Mutating a minibinder against a Roadblock/LAMTOR2 protein

The target is a Roadblock/LAMTOR2 domain-containing protein from Chloracidobacterium.

Target sequence: MTFLELLEGILARVEGSVGIAIMGLDGLAIEQAQVPSKMELGERVALIATSHATLLRNTMRMSSDTGVGALSELTLMSDEFLLVVRLIGREYFIILALSPGGNLGRARFELRKAHLLLEREFV

Starting binder sequence: MTLVEALKEMDIKKIILRDSEDLGEYSIVFIFKDGTKLELDFDDAESMYAFARNFPDVPSEVIN

Folding the sequences together gives this model.
Amino acid sequence: MTFLELLEGILARVEGSVGIAIMGLDGLAIEQAQVPSKMELGERVALIATSHATLLRNTMRMSSDTGVGALSELTLMSDEFLLVVRLIGREYFIILALSPGGNLGRARFELRKAHLLLEREFV
Amino acid sequence: MTLVEALKEMDIKKIILRDSEDLGEYSIVFIFKDGTKLELDFDDAESMYAFARNFPDVPSEVIN
Repeated sequence: MTFLELLEGILARVEGSVGIAIMGLDGLAIEQAQVPSKMELGERVALIATSHATLLRNTMRMSSDTGVGALSELTLMSDEFLLVVRLIGREYFIILALSPGGNLGRARFELRKAHLLLEREFV
Repeated sequence: MTLVEALKEMDIKKIILRDSEDLGEYSIVFIFKDGTKLELDFDDAESMYAFARNFPDVPSEVIN
């Protein structure tokens, strides 16, 4: 199973999905996929995700060094989109964007499952 | 800039701490004055409360 097949499967199984990526903390995507009919929303979410990549990177470094604890996931909820980010190991994350009515519970489940699969690839 | 520093620059209306040992759910939800919400999920209660202590002046509520 390729990374692309994994990501496209998640998009298909999560109602309201817009786009998904596996990214390094350097801000570079290892793989990505998006729902073609929602490309405009996906572009706006990508801009927001890029602006938050530095914050996520700093959070990951601080949680291991400062005793803040093990942050595993974060969710941003606004009127225009939902954004779920799951940390994979120490250097990667998977990010899934949903439209505002999207199935957040299924999204979190799918990202947890993907985390377990990807953990073997990156650790 | 740390996550704590970034959050302190935002207009936080309140925070909600979910402390559910039965479900294994430990999260902090930041509710901002513009209606945006940010949920941070932690692996354990100790980590959640340690993070929350950075915001002593923000109204807070603990739920299960």

Every structure and binding outcome here is predicted by modelling, not measured.

Variant 1. What happens when the binder has tryptophan in place of Leu38, histidine in place of Ser47 and valine in place of Phe51?

Prediction: It is predicted to bind more weakly, so the starting binder remains the parent sequence. Leu38, on the binder's third strand, lies against target Leu74 and Leu76, while Phe51, in the second helix, meets target Val68. Tryptophan may be too bulky, but the variant cannot be placed reliably enough to tell.

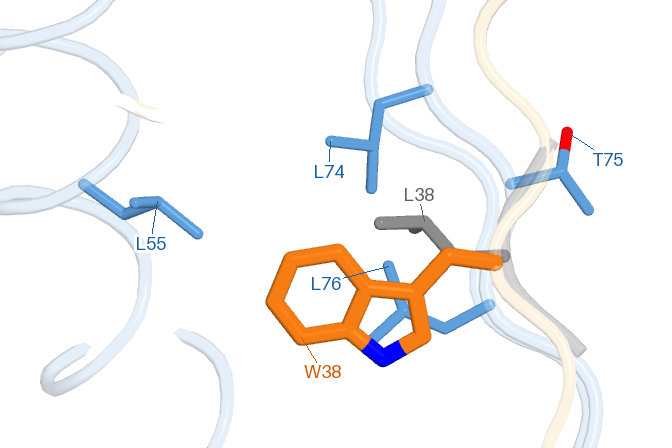
Tryptophan in place of Leu38 near target Leu55, Leu74, Thr75 and Leu76, with the old side chain gray, the new orange and target residues blue. The close-ups each come from a single predicted structure, whose polar contacts are dashed; only those that persist from model to model count as bonds in the text.

Variant 2. What about phenylalanine in place of Leu3, arginine in place of Lys37 and glycine in place of Leu38?

Prediction: This variant is predicted to bind far more weakly, and its position is uncertain. In the parent, Leu3 in the first helix rests on target Leu55 and Thr59. Phenylalanine could crowd that spot, while glycine removes a hydrophobic side chain and may loosen the strand.

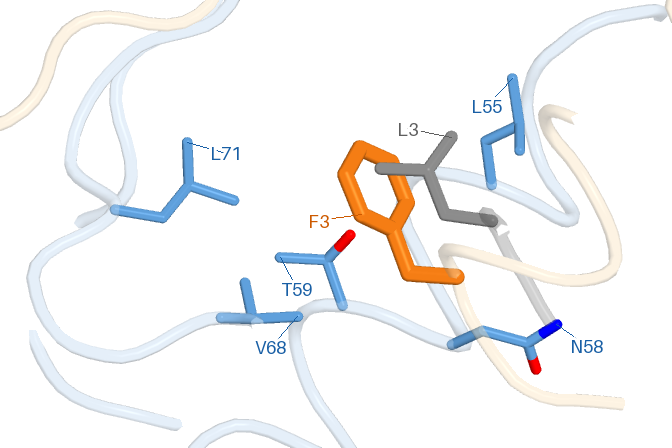
Phenylalanine in place of Leu3, near target Leu55, Asn58 and Thr59.

Variant 3. How does the binder fare with threonine in place of Lys13, arginine in place of Lys37 and methionine in place of Phe51?

Prediction: Predicted binding is about the same, and the parent stays. Position 13 has no lasting target contact, and Arg37 keeps the backbone hydrogen bond and packing with target Met77. Position 51 loses target Val68 and binder Phe42 loses target Leu71, apparently at little net cost.

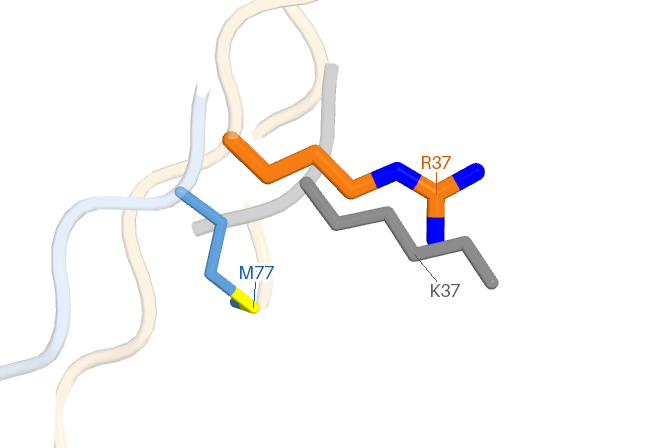
Arginine in place of Lys37, beside target Met77.

Variant 4. What follows from asparagine in place of both Leu3 and Leu38, with tryptophan in place of Asp41?

Prediction: The binder is predicted to bind more weakly, with no dependable model of the complex. Polar asparagines probably suit the leucines' hydrophobic partners poorly. Tryptophan also cannot form the salt bridge that Asp41, on the third strand, makes with target Arg108.

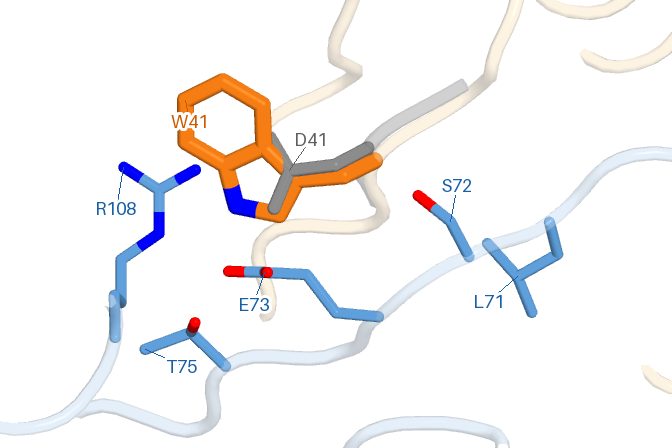
Tryptophan in place of Asp41, near target Ser72, Glu73 and Arg108.

Variant 5. What does phenylalanine in place of Gly35 do?

Prediction: Binding is predicted to be essentially unchanged, and the mutation is not kept. Either residue at this third-strand position only grazes target Met77. Binder Phe51 again loses target Val68, suggesting that contact matters little.

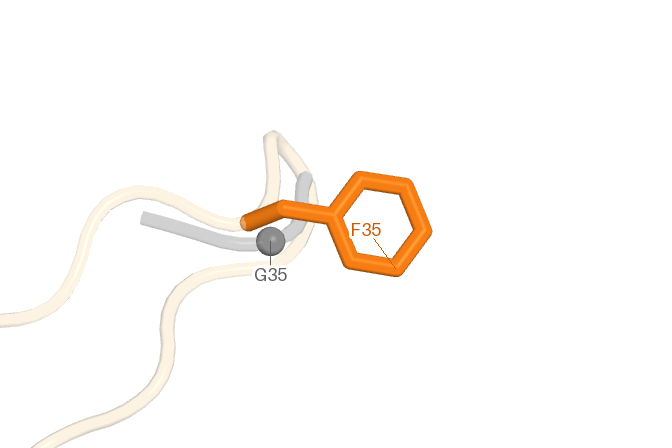
Phenylalanine in place of Gly35, with no target residue close enough to draw.

Variant 6. How does lysine in place of Asp43 affect binding?

Prediction: The variant is predicted to bind more tightly and becomes the parent sequence. This loop residue keeps its backbone hydrogen bond with target Ala70, while its packing moves from Ala70 to target Gly69 and Ser72. The longer side chain may fit this surface better.

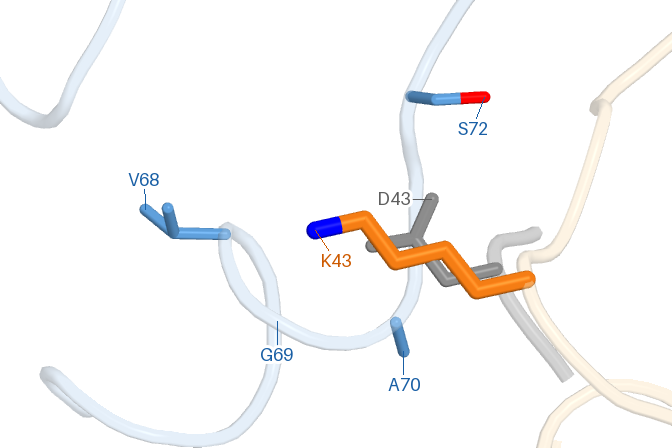
Lysine in place of Asp43, near target Gly69, Ala70 and Ser72.

Variant 7. What comes of phenylalanine in place of Leu3, lysine in place of Leu38 and methionine in place of Phe42?

Prediction: This combination is predicted to bind far more weakly and has no trustworthy placement. A charge facing target Leu74 and Leu76 is a plausible cause. The other mutations could also disturb packing, at position 3 against target Thr59 and at position 42 against target Ala70 and Leu71.

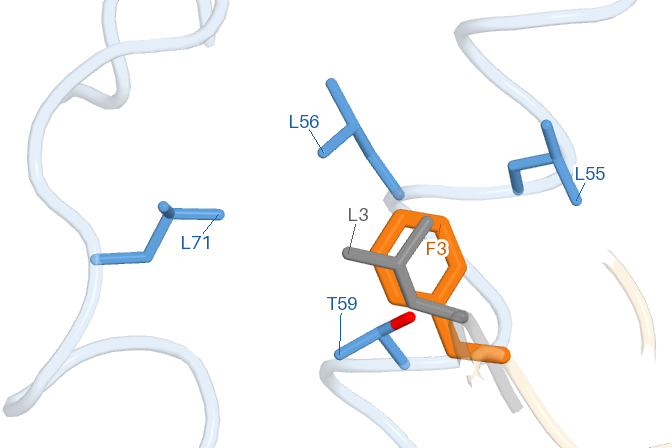
Phenylalanine in place of Leu3, overlaid on the parent's pose near target Leu55, Leu56, Thr59 and Leu71.

Variant 8. What about arginine in place of Lys8, valine in place of Leu38 and tryptophan in place of Phe42?

Prediction: The binder is predicted to bind far more tightly, and all three mutations enter the parent sequence. Val38 keeps target Leu76 but gives up target Leu74, which binder Leu3 now reaches. Trp42 covers target Ala70 and Leu71 as phenylalanine did, and position 8, in the first helix, makes no persistent contact. Valine's preference for strands or tryptophan's broader ring may help, but their effects cannot be separated.

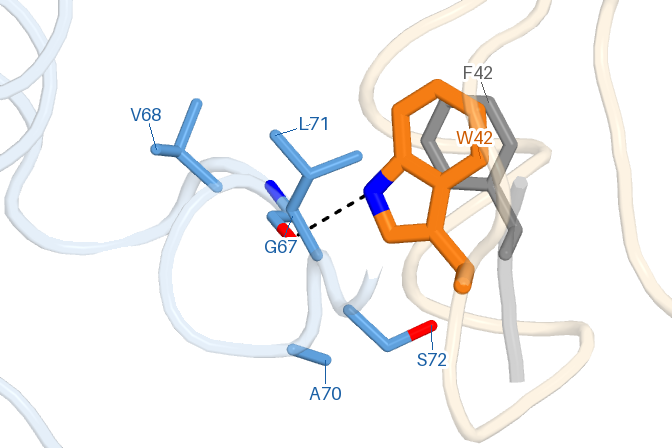
Tryptophan in place of Phe42, near target Val68, Ala70 and Leu71.

Variant 9. What is the effect of tryptophan in place of Thr36?

Prediction: This variant is predicted to bind far more weakly. Thr36, on the third strand, only brushes target Leu76, Met77 and Ser78, whereas tryptophan lies against target Ile48, His52, Ser78 and Phe81. However, binder Leu3 loses its backbone hydrogen bond to target Thr59 and its contact with target Leu74. Accommodating the ring seems to cost more valuable interactions elsewhere.

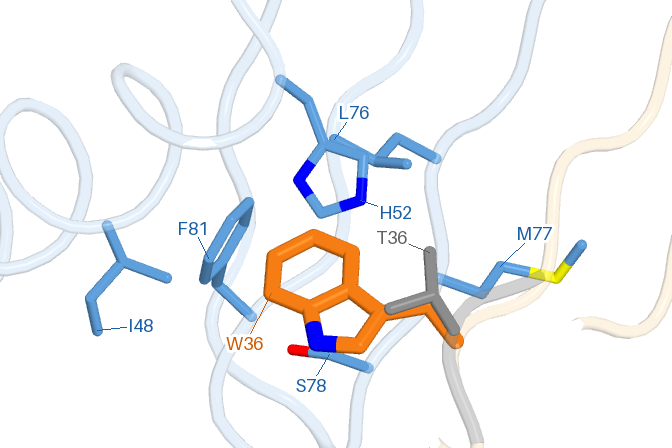
Tryptophan in place of Thr36 near target Ile48, His52, Ser78 and Phe81, with the parent overlaid on the variant's pose.

Variant 10. What happens with alanine in place of Glu39?

Prediction: Little change in binding is predicted, and the parent is retained. The salt bridge to target Arg108 disappears, but the strand's backbone hydrogen bond with target Thr75 survives. This salt bridge therefore appears dispensable.

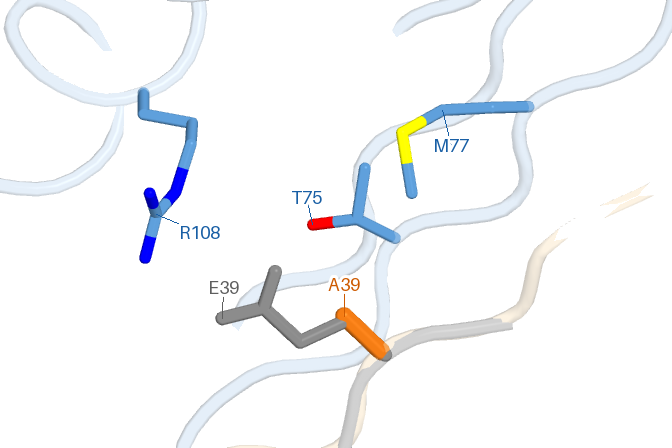
Alanine in place of Glu39, near target Thr75, Met77 and Arg108.

Variant 11. How does the binder respond to asparagine in place of Thr2, lysine in place of Glu39 and phenylalanine in place of Trp42?

Prediction: It is predicted to bind more tightly, making this the parent sequence. Asn2, in the opening loop, adds target Thr59 to the contacts with Asn58 and Met62. Binder Val4 gains target Met62, and Val38 gains target Leu74. These gains may outweigh Lys39 sitting near the similarly charged target Arg108 and position 42 losing target Ala70.

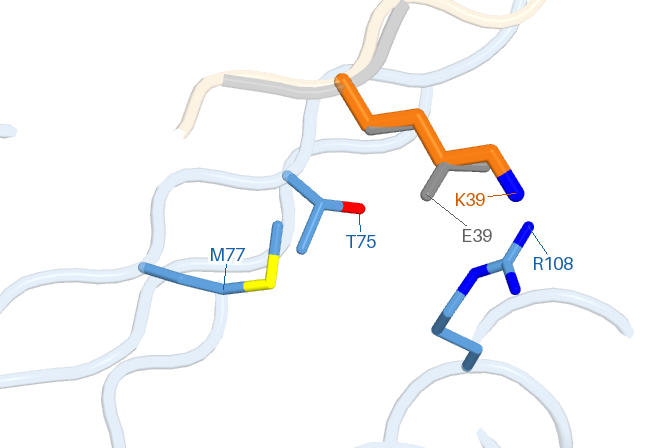
Lysine in place of Glu39, near target Thr75, Met77 and Arg108.

Variant 12. What results from tyrosine in place of Leu3, phenylalanine in place of Val4 and arginine in place of Asp41?

Prediction: The variant is predicted to bind far more weakly. The binder shifts, neither aromatic residue holds a target contact, and binder Met1 and Asn2 lose target Asn58. Arg41 keeps the backbone bonds and forms a salt bridge with target Glu73, but lies near the positive target Arg108. Dislodging the binder's N-terminus is a likely contributor.

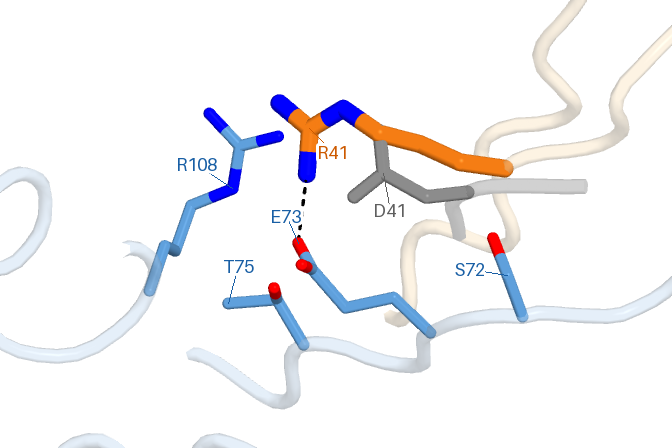
Arginine in place of Asp41, near target Ser72, Glu73 and Arg108.

Variant 13. What about leucine in place of both Lys39 and Lys43, with aspartate in place of Leu40?

Prediction: This binder is predicted to bind far more weakly, and its placement is unresolved. In the parent, Leu40 on the third strand sits against target Leu71 and Leu74. Burying a negative charge there would probably be costly, though the new leucines may share the blame.

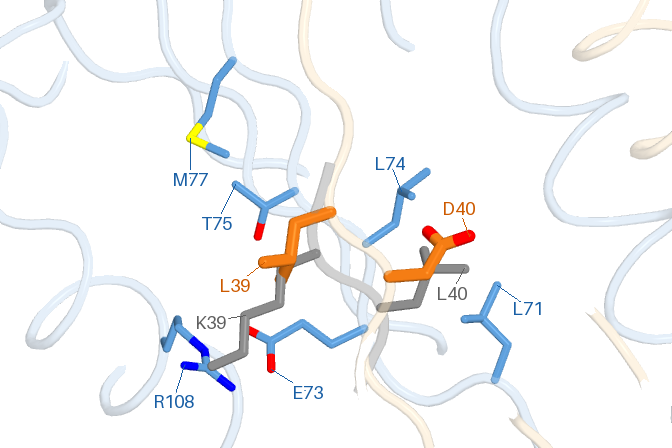
Leucine in place of Lys39 and aspartate in place of Leu40, near target Leu71, Leu74, Thr75 and Arg108.

Variant 14. What does glutamate in place of Lys43 do?

Prediction: The variant is predicted to bind about as tightly, and Lys43 stays. Glutamate keeps the backbone bond and packing with target Ala70 but loses target Ser72. Lysine's earlier advantage over aspartate may thus reflect length more than charge or the Ser72 contact.

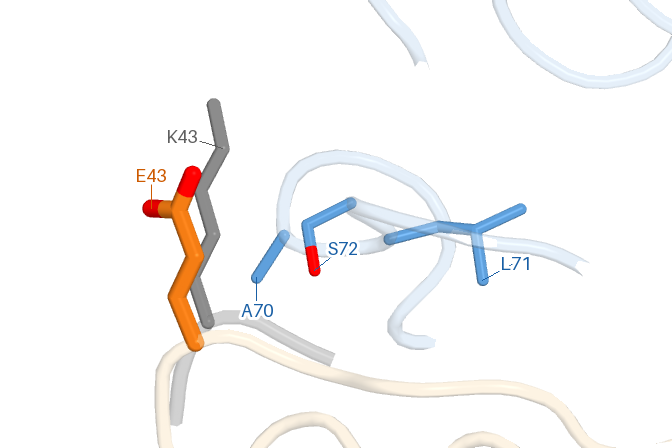
Glutamate in place of Lys43, near target Ala70, Leu71 and Ser72.

Variant 15. What follows from isoleucine in place of Val38, histidine in place of Lys39 and leucine in place of Phe42?

Prediction: The binder is predicted to bind more weakly. Ile38 still meets target Leu74 and Leu76, His39 removes the like-charge pairing with target Arg108, and Leu42 touches target Ala70 as well as Leu71. These contacts do not explain the decline.

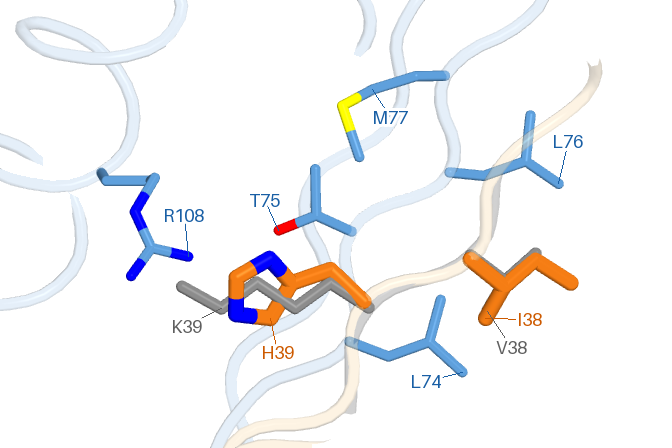
Histidine in place of Lys39 and isoleucine in place of Val38, near target Leu74, Leu76 and Arg108.

Variant 16. How does threonine in place of Asn2 affect binding?

Prediction: With this reversion, the binder is predicted to bind far more weakly. Asparagine nestles against target Asn58, Thr59 and Met62, whereas threonine only skims Leu55, Thr59 and Met62. Binder Val4 also loses Met62. This isolated change suggests that Asn2 contributes much of the gain in variant 11.

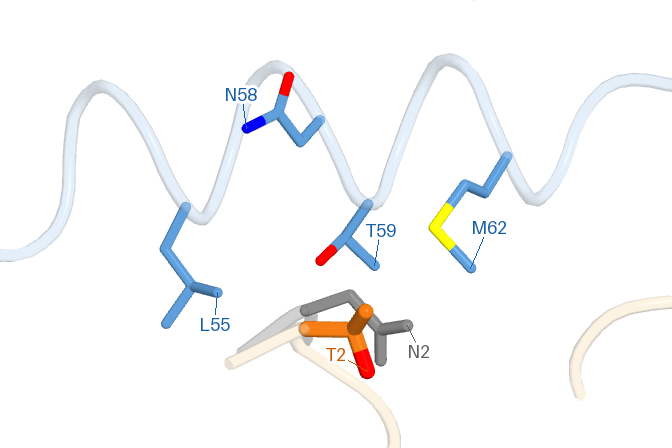
Threonine in place of Asn2, near target Leu55, Asn58, Thr59 and Met62.

Variant 17. What happens with leucine in place of Asn2?

Prediction: This variant is predicted to bind far more weakly. Leu2 holds only target Asn58, through packing and a backbone hydrogen bond. Binder Met1 and Leu3 lose their backbone bonds to target Asn58 and Thr59, and Leu3 trades target Leu74 for Met62. New contacts from binder Leu7 to target Leu55 and binder Thr36 to target Leu76 apparently do not compensate.

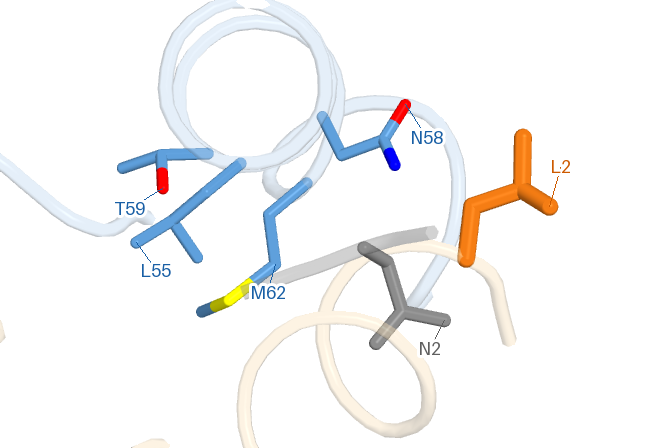
Leucine in place of Asn2, near target Leu55, Asn58, Thr59 and Met62.

The best design is variant 11, which is predicted to bind far more tightly than the start and has a confidently modelled interface. It carries asparagine in place of Thr2, arginine in place of Lys8, valine in place of Leu38, and lysine in place of both Glu39 and Asp43.

Final binder sequence: MNLVEALREMDIKKIILRDSEDLGEYSIVFIFKDGTKVKLDFKDAESMYAFARNFPDVPSEVIN

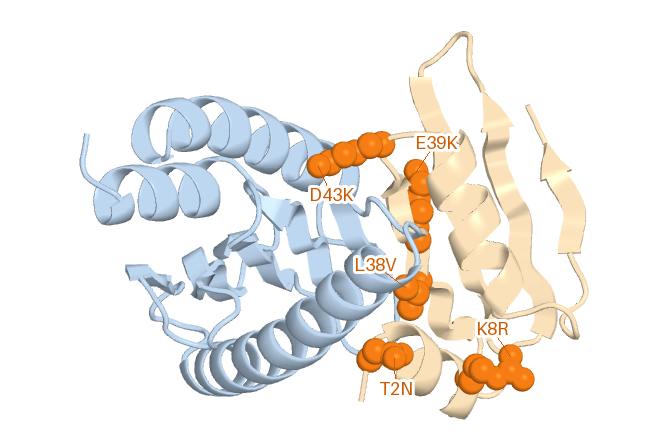
The final complex, with the target pale blue, the binder pale orange and side chains that differ from the start as orange spheres.

For this target, the predictions favor a binder whose residues 37 to 43 pair backbone to backbone with the target stretch from Ala70 to Met77. Hydrophobic side chains should face target Leu71, Leu74 and Leu76, with compact valine at binder position 38, leucine at 40 and an aromatic ring at 42. Binder Asp41 supplies a salt bridge to target Arg108, while positions 39 and 43 appear tolerant of either charge.

The predictions also favor an N-terminus seated on the target helix at Asn58, Thr59 and Met62, using binder Asn2, Leu3 and Val4. Single mutations argue most clearly against threonine or leucine at binder position 2 and tryptophan at 36. Combined mutations suggest, less certainly, avoiding aromatic or polar replacements for Leu3, glycine, tryptophan or polar residues at 38, and a charge at 40.